# Side-chain replacements in a nanobody against Cys-tRNA(Pro)/Cys-tRNA(Cys) deacylase

The target is Cys-tRNA(Pro)/Cys-tRNA(Cys) deacylase from Bacillota.

Target sequence: MTKKVAKTNAARMLDKEKITYESLYYTVEDGKVDGVSVAGKIGYPPELVYKTLVASGASKQAYVFVIPVAEELDLKKAAKAAGEKKIEMVPVKDILSLTGYVRGGCSPVGMKKSFPTFVSAEAEQLSQLIVSAGKIGMQIKLAPTELVSVTKGQFAELTVLSQ

Starting nanobody, numbered sequentially along the chain: QVQLQESGGGLVQPGGSLRLSCIASGRTSSTFFMGWFRQVPGKERTFVSGISGKNDRIYYVNSVKGRFTISRDRAKNTVYLQMNSLKPEDTAVYYCAAFGLKNEPDYWGQGTQVTVSS

The two are predicted to dock like this:
Amino acid sequence: MTKKVAKTNAARMLDKEKITYESLYYTVEDGKVDGVSVAGKIGYPPELVYKTLVASGASKQAYVFVIPVAEELDLKKAAKAAGEKKIEMVPVKDILSLTGYVRGGCSPVGMKKSFPTFVSAEAEQLSQLIVSAGKIGMQIKLAPTELVSVTKGQFAELTVLSQ
Amino acid sequence: QVQLQESGGGLVQPGGSLRLSCIASGRTSSTFFMGWFRQVPGKERTFVSGISGKNDRIYYVNSVKGRFTISRDRAKNTVYLQMNSLKPEDTAVYYCAAFGLKNEPDYWGQGTQVTVSS
């Protein structure tokens, strides 16, 4: 008997675009869903695991930033990448209504609306990265170039520690 | 091809210390993420600590912070895990792993048993 987990909207979009990816699963019984804890549970180094951040510009446009889980978004670099005067994080309470995903399960793929998407430039050096599959307990591993392609995004300098 | 060989495991009483070593040989790279994972029978393998090869950043899971120290001797291609104040909960098989950036498979050692018991 093969047990199959129901596909998320992110996984369905990747299938539709015929993009190769691997599904990774972890348990949340200890309640820990922060990015470094998740990396430990799926058996990958934290520098391969990326978190999805939703922010808004002075224009009120929403943007998606995808950066390593252990890094912090540099708001000035994010504003530069987005062509905005400034960038502010969207309140956690608004994530579901904007993206269709719950906090801790926000994928850059398959949001209910399209937003300009930026992936941290260091990801271009990787053969694969790991992002949320759009559900707590599920991650997807795929090529960074495929992530940029499916989101119609671009690589940019985004993190506090990047030059 | 990269081979990883762990050593330094054993039986120790609670509160004791062990130092694990992982020697990498073969076609190694200075950019590998090198680290330690552990596995209890019947449970998933979990990350313990690691060092990024690209910027030397060090990572620990919360349960070992302040007790475990990871270090690396690049000249010997060796990564160390100094484990102090050991607890029964630290009992596991410890695996060394190396992760490349592009076009490299992940590499795993065979594991070394650490047992913390009275």

All structures and binding changes here are predicted and scored by a computer model, with nothing measured at the bench.

## R57W

The first candidate puts tryptophan in place of the binder's Arg57, a CDR2 residue that rests on target Ala70, hydrogen-bonds to its backbone and forms a salt bridge with target Glu71. The result is a predicted loss, so the starting design remains the incumbent. The model cannot place the variant reliably. Tryptophan cannot make the salt bridge, which may be part of the problem.

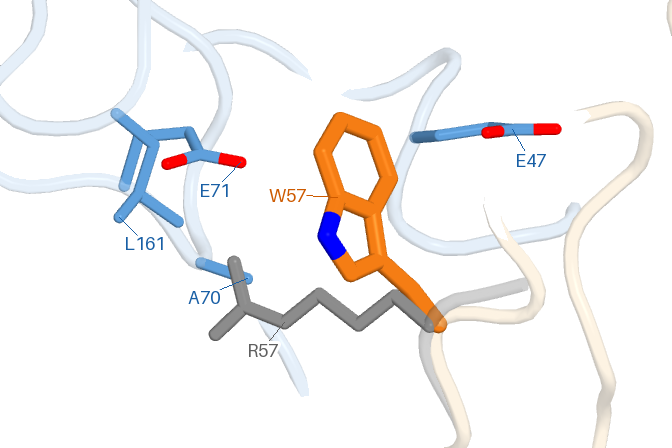
R57W laid onto the earlier pose, with the old side chain gray, the new one orange and target Glu47, Ala70, Glu71 and Leu161 blue. Dashes in these pictures mark polar contacts in a single prediction; some don't hold up in repeat predictions, and the text doesn't count them.

## R57Y

Tyrosine now replaces the same arginine beside target Ala70 and Glu71. This candidate is inferior by the score, and its binding geometry is uncertain. Tyrosine can donate a hydrogen bond, but a rigid, neutral ring probably substitutes poorly for a flexible cation.

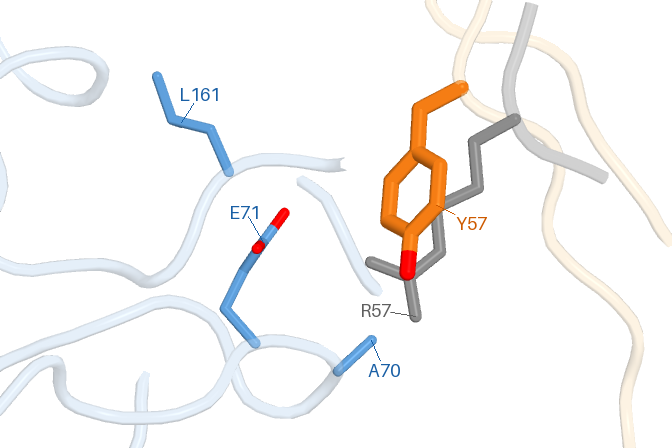
R57Y with target Ala70, Glu71 and Leu161.

## K102V

The binder's Lys102, in CDR3, lies against target Gln125 and here becomes valine. The replacement is expected to hurt. No dependable pose emerges, though a short, branched side chain may lack lysine's reach or alter the shape of the loop.

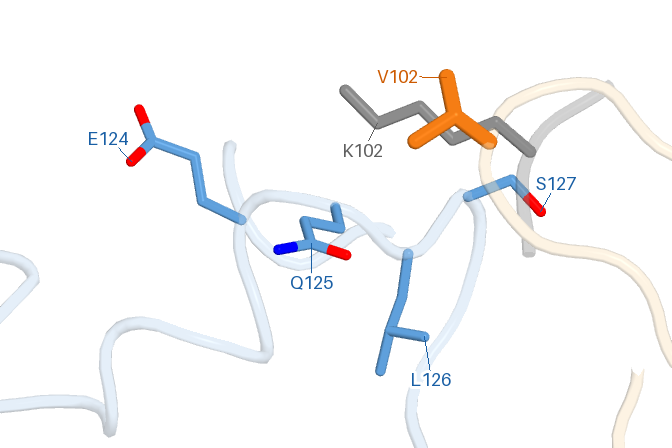
K102V with target Glu124, Gln125, Leu126 and Ser127.

## S52Q

Glutamine replaces CDR2's Ser52, which hydrogen-bonds to target Glu47. The model predicts a loss and leaves the new contacts unresolved. Glutamine is also a hydrogen-bond donor, so its extra length is a plausible cause.

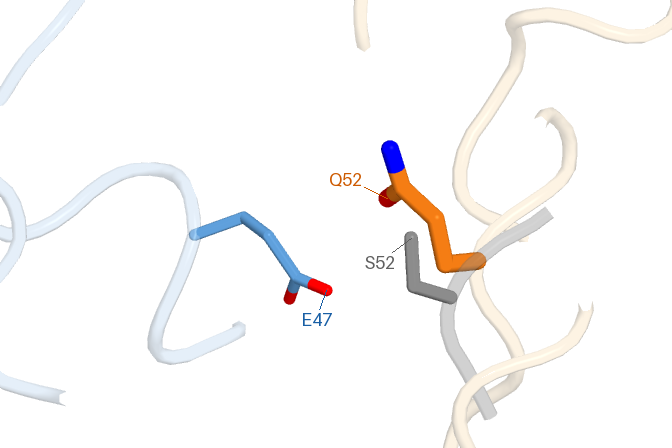
S52Q with target Glu47.

## K102W

This candidate swaps binder Lys102, the neighbour of target Gln125, for tryptophan. It is inferior to the incumbent by the score, with no trustworthy complex to inspect. Both a small and a large hydrophobic residue fall short, suggesting that the site prefers lysine's flexibility or charge.

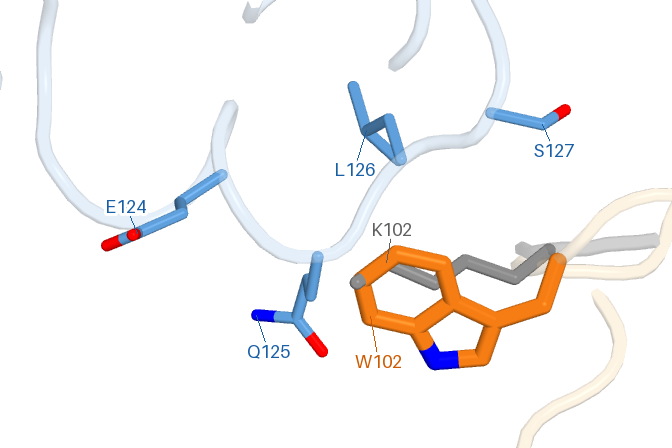
K102W with target Glu124 through Ser127.

## R57T/K102S

Two small hydroxyl residues enter the binder together: threonine for Arg57, which engages target Ala70 and Glu71, and serine for Lys102, which meets target Gln125. The pair is expected to hurt, and the model settles on no clear arrangement. Removing two long, positive side chains near target glutamates may be costly, but their effects cannot be separated.

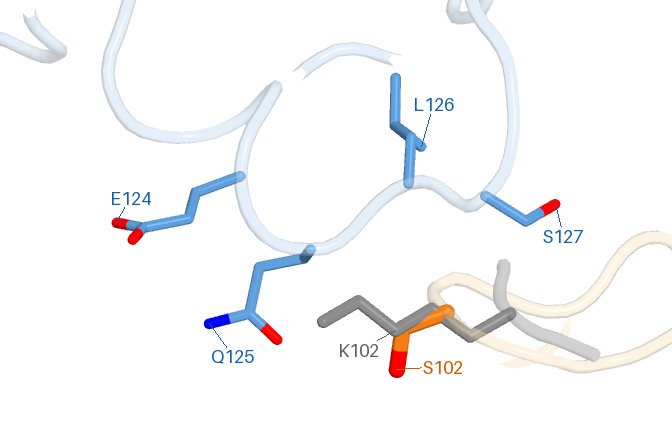
K102S with target Glu124 through Ser127.

## R57L

Leucine takes over from binder Arg57 at target Ala70 and Glu71. This is a predicted loss, leaving the starting design as the incumbent. The pose is too uncertain to read. Leucine could in principle cover an alanine, so the result suggests that arginine's polar tip or reach matters.

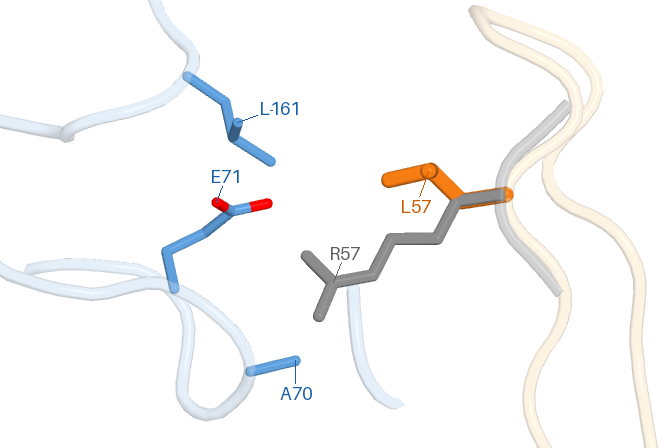
R57L laid onto the earlier pose, with target Ala70, Glu71 and Leu161.

## K54R/D106M

In CDR2, Lys54 only grazes target Glu47 and Glu122, while CDR3's Asp106 just brushes target Tyr44. Changing them to arginine and methionine gives a predicted gain, and this candidate becomes the incumbent.

Arg54 lies against target Gln125, and Met106 against target Tyr44 and Pro45. Packing against target Gly40 passes from binder Phe47 to binder Phe37. Binder Glu44 also gains a hydrogen bond to target Thr27 and contact with target Lys41. Arginine's broad tip and methionine's nonpolar chain could each add useful contact, and this comparison cannot divide the credit.

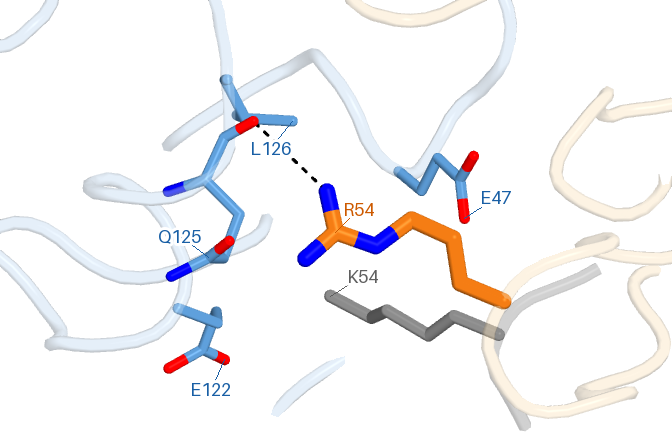
K54R with target Glu47, Glu122, Gln125 and Leu126.

## D56G

Glycine replaces CDR2's Asp56, which has no consistent contact with the target. The candidate is superior by the score, making K54R/D56G/D106M the incumbent. Gly56 has no lasting partner either, so contacts do not explain the result. Glycine might ease a turn in the loop, or removing a negative charge might suit the acidic surface that CDR2 faces.

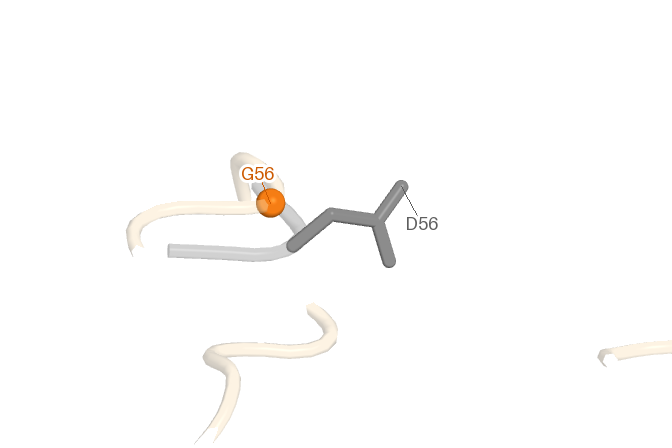
D56G, with no target residue near enough to draw.

## R54K

In the incumbent, binder Arg54 forms a salt bridge with target Glu47 as well as leaning on target Gln125. Returning it to lysine produces a large predicted loss, so arginine stays.

Lys54 makes only glancing contact with target Gln125 and Gln163, and binder Asn103 loses a backbone hydrogen bond to target Ser127. Positive charge alone appears insufficient. Arginine is longer and offers several hydrogen-bond donors in one plane, which probably lets it engage the glutamate where lysine does not.

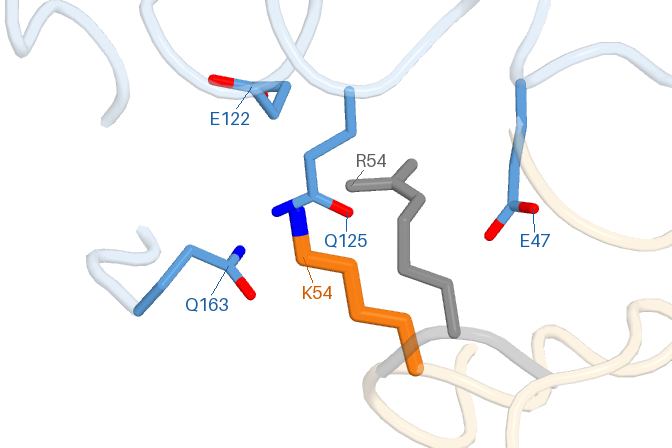
R54K with target Glu47, Glu122, Gln125 and Gln163.

## M106D

Binder Met106, now resting on target Pro45, goes back to aspartate. This is expected to help greatly, and the incumbent becomes K54R/D56G.

Asp106 has no persistent target contact, but the interface shifts around it. Binder Phe32 gains packing against target Leu48 and Leu126, and binder Phe37 reaches target Pro45. Three binder contacts disappear: Phe47 with target Val36, Arg54 with target Gln125, and the Asn103 backbone bond to target Ser127.

Removing methionine may let the aromatic residues seat better. Taken together, the two reversions suggest that Arg54 drove the earlier paired gain, even though Met106 added contacts of its own.

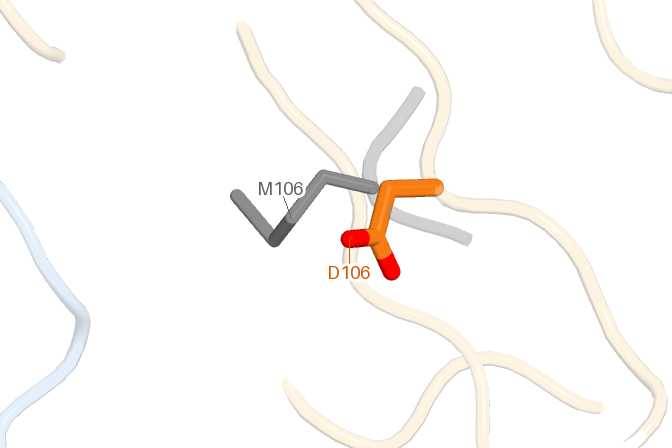
M106D, with the old binder laid onto the new pose and no target residue near enough to draw.

## Y59V

CDR2's Tyr59 spreads over target Pro46, Glu47 and Ala70 and hydrogen-bonds to that glutamate. With valine in its place, the candidate is far inferior by the score.

Val59 touches target Val36 instead. The binder also loses Phe47's packing against target Gly43, Ser52's hydrogen bond to target Glu47 and Lys102's bond to the backbone of target Glu124. Such scattered changes suggest that tyrosine's ring and hydroxyl help position the whole binding face.

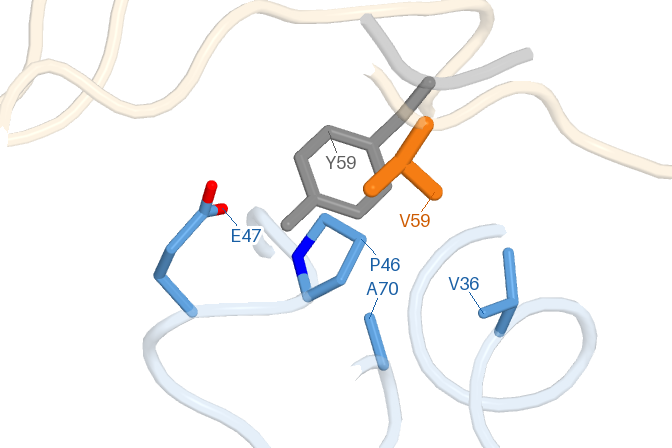
Y59V with target Val36, Pro46, Glu47 and Ala70.

## F33E/L101A

Glutamate replaces CDR1's Phe33, which covers target Pro45, Pro46 and Glu47, and alanine replaces CDR3's Leu101, which contacts target Gln125. A large predicted loss follows, without a reliable pose. Glutamate would strip a ring from the prolines and put like charges together, while alanine would offer less packing surface. Either or both could be responsible.

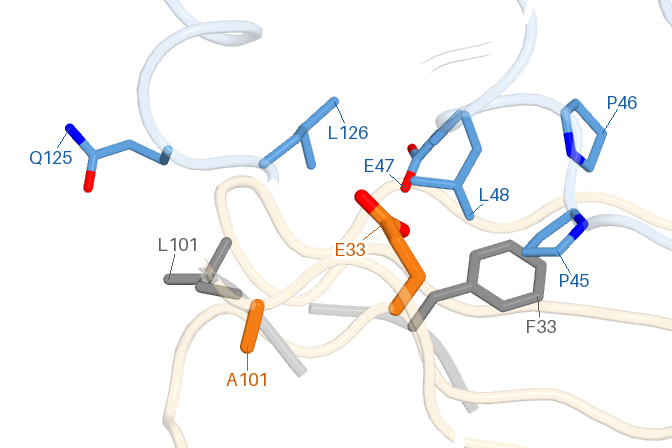
F33E/L101A with target Pro45, Pro46, Glu47, Leu48, Gln125 and Leu126.

## F33R

Here binder Phe33 alone changes, trading its ring on target Pro45, Pro46 and Glu47 for arginine. The replacement is expected to hurt badly, and the model finds no convincing placement. Even a charge complementary to the glutamate does not compensate, probably because proline rings pair well with a flat aromatic face.

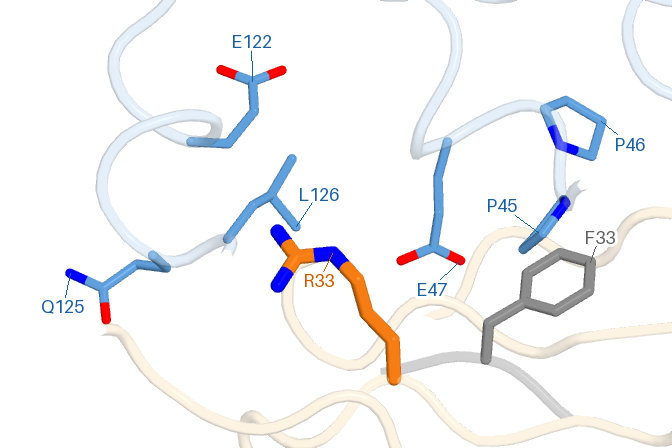
F33R with target Pro45, Pro46, Glu47, Glu122, Gln125 and Leu126.

## Y59G

Glycine removes the side chain with which binder Tyr59 meets target Pro46, Glu47 and Ala70. By the score, this candidate is far inferior to the incumbent. Its contacts cannot be assigned with confidence. Loss of the ring and hydroxyl is the likely cause, as with valine, and a looser backbone may add to it.

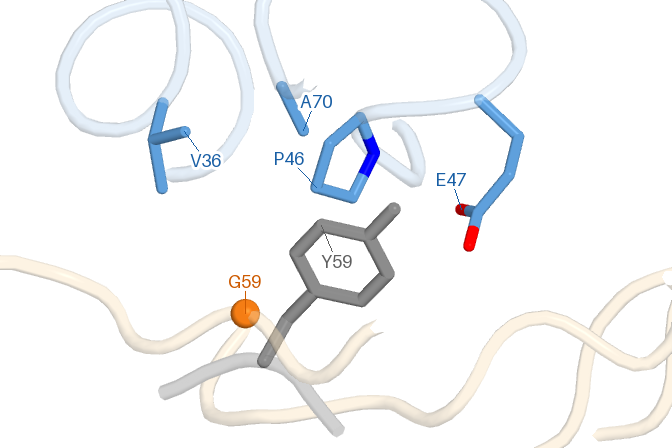
Y59G with target Val36, Pro46, Glu47 and Ala70.

## F32V/Y59A

CDR1's Phe32, which sits against target Glu47, Leu48 and Leu126, becomes valine. Binder Tyr59, on target Pro46, Glu47 and Ala70, becomes alanine. The predicted loss is large.

Val32 retains only target Leu126, and Ala59 scarcely reaches target Pro46, which binder Phe33 no longer covers. Binder Ser52 gains packing and a backbone hydrogen bond with target Glu47, and binder Asn55 bonds to target Glu71, but these apparently cannot make up for two rings. Since shrinking Tyr59 is already costly by itself, Phe32's share is unknown.

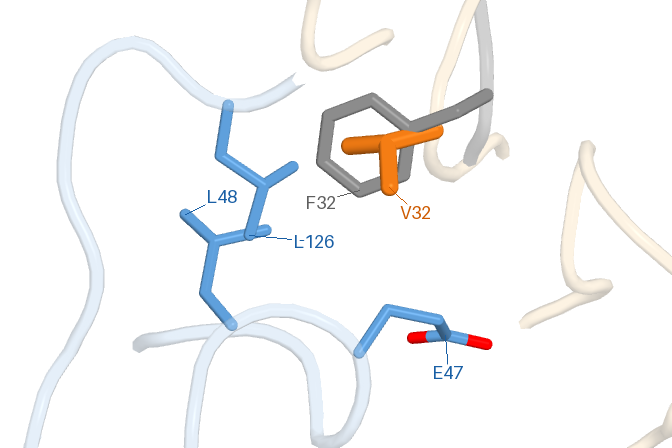
F32V with target Glu47, Leu48 and Leu126.

## R57V

Valine replaces binder Arg57, which in this incumbent lies on target Ala70 and hydrogen-bonds to its backbone. The change is expected to hurt severely, and the incumbent stands.

Val57 holds no steady contact, and binder Lys102 loses its bond to the backbone of target Glu124. The incumbent lacks the original salt bridge to target Glu71, so arginine's value probably includes reaching the Ala70 backbone with a hydrogen-bond donor.

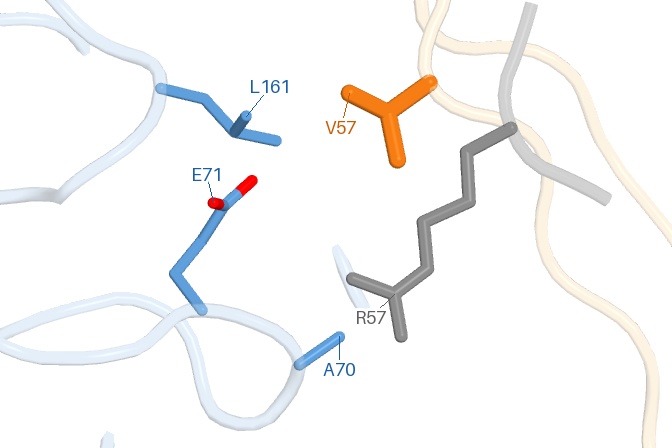
R57V with target Ala70, Glu71 and Leu161.

## K54R/D56G and what the predictions favor

The best design carries K54R/D56G. It is far superior to the start by the score, and its interface is predicted with confidence.

Final sequence: QVQLQESGGGLVQPGGSLRLSCIASGRTSSTFFMGWFRQVPGKERTFVSGISGRNGRIYYVNSVKGRFTISRDRAKNTVYLQMNSLKPEDTAVYYCAAFGLKNEPDYWGQGTQVTVSS

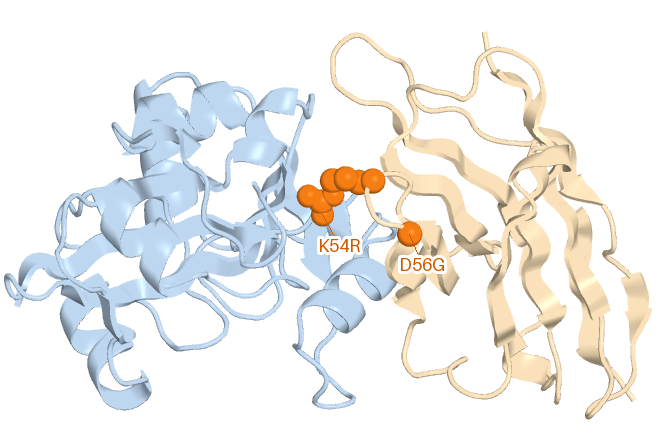
The whole final complex, with the target pale blue, the binder pale orange and the K54R/D56G replacements as orange spheres.

The predictions favor aromatic cover over the target stretch from Gly40 to Leu48, especially Pro45 and Pro46. The binder supplies it through Phe32, Phe33, Tyr59 and Phe99, along with framework Phe37 and Phe47, the latter also pairing backbone to backbone with target Gly40. Single replacements support keeping the rings at 33 and 59, while the case for the others rests mainly on modelled contacts.

Around that core, the model prefers specific polar partners. Target Glu47 takes hydrogen bonds from the binder's small Ser52 and from Tyr59, plus a salt bridge from Arg54. Binder Arg57 reaches the backbone of target Ala70 and is superior by the score to every alternative tried. In CDR3, Leu101 and the long, flexible Lys102 lie along target Glu124 to Ser127. Glycine at binder position 56 and aspartate at 106 are favored despite having no steady target contact.

The predictions argue against shrinking binder Tyr59, placing a charge at 33, lengthening Ser52 to glutamine, using lysine at 54, or putting hydrophobic residues at 57 or 102. They also disfavor methionine at 106, where an added contact appears to cost a better fit elsewhere.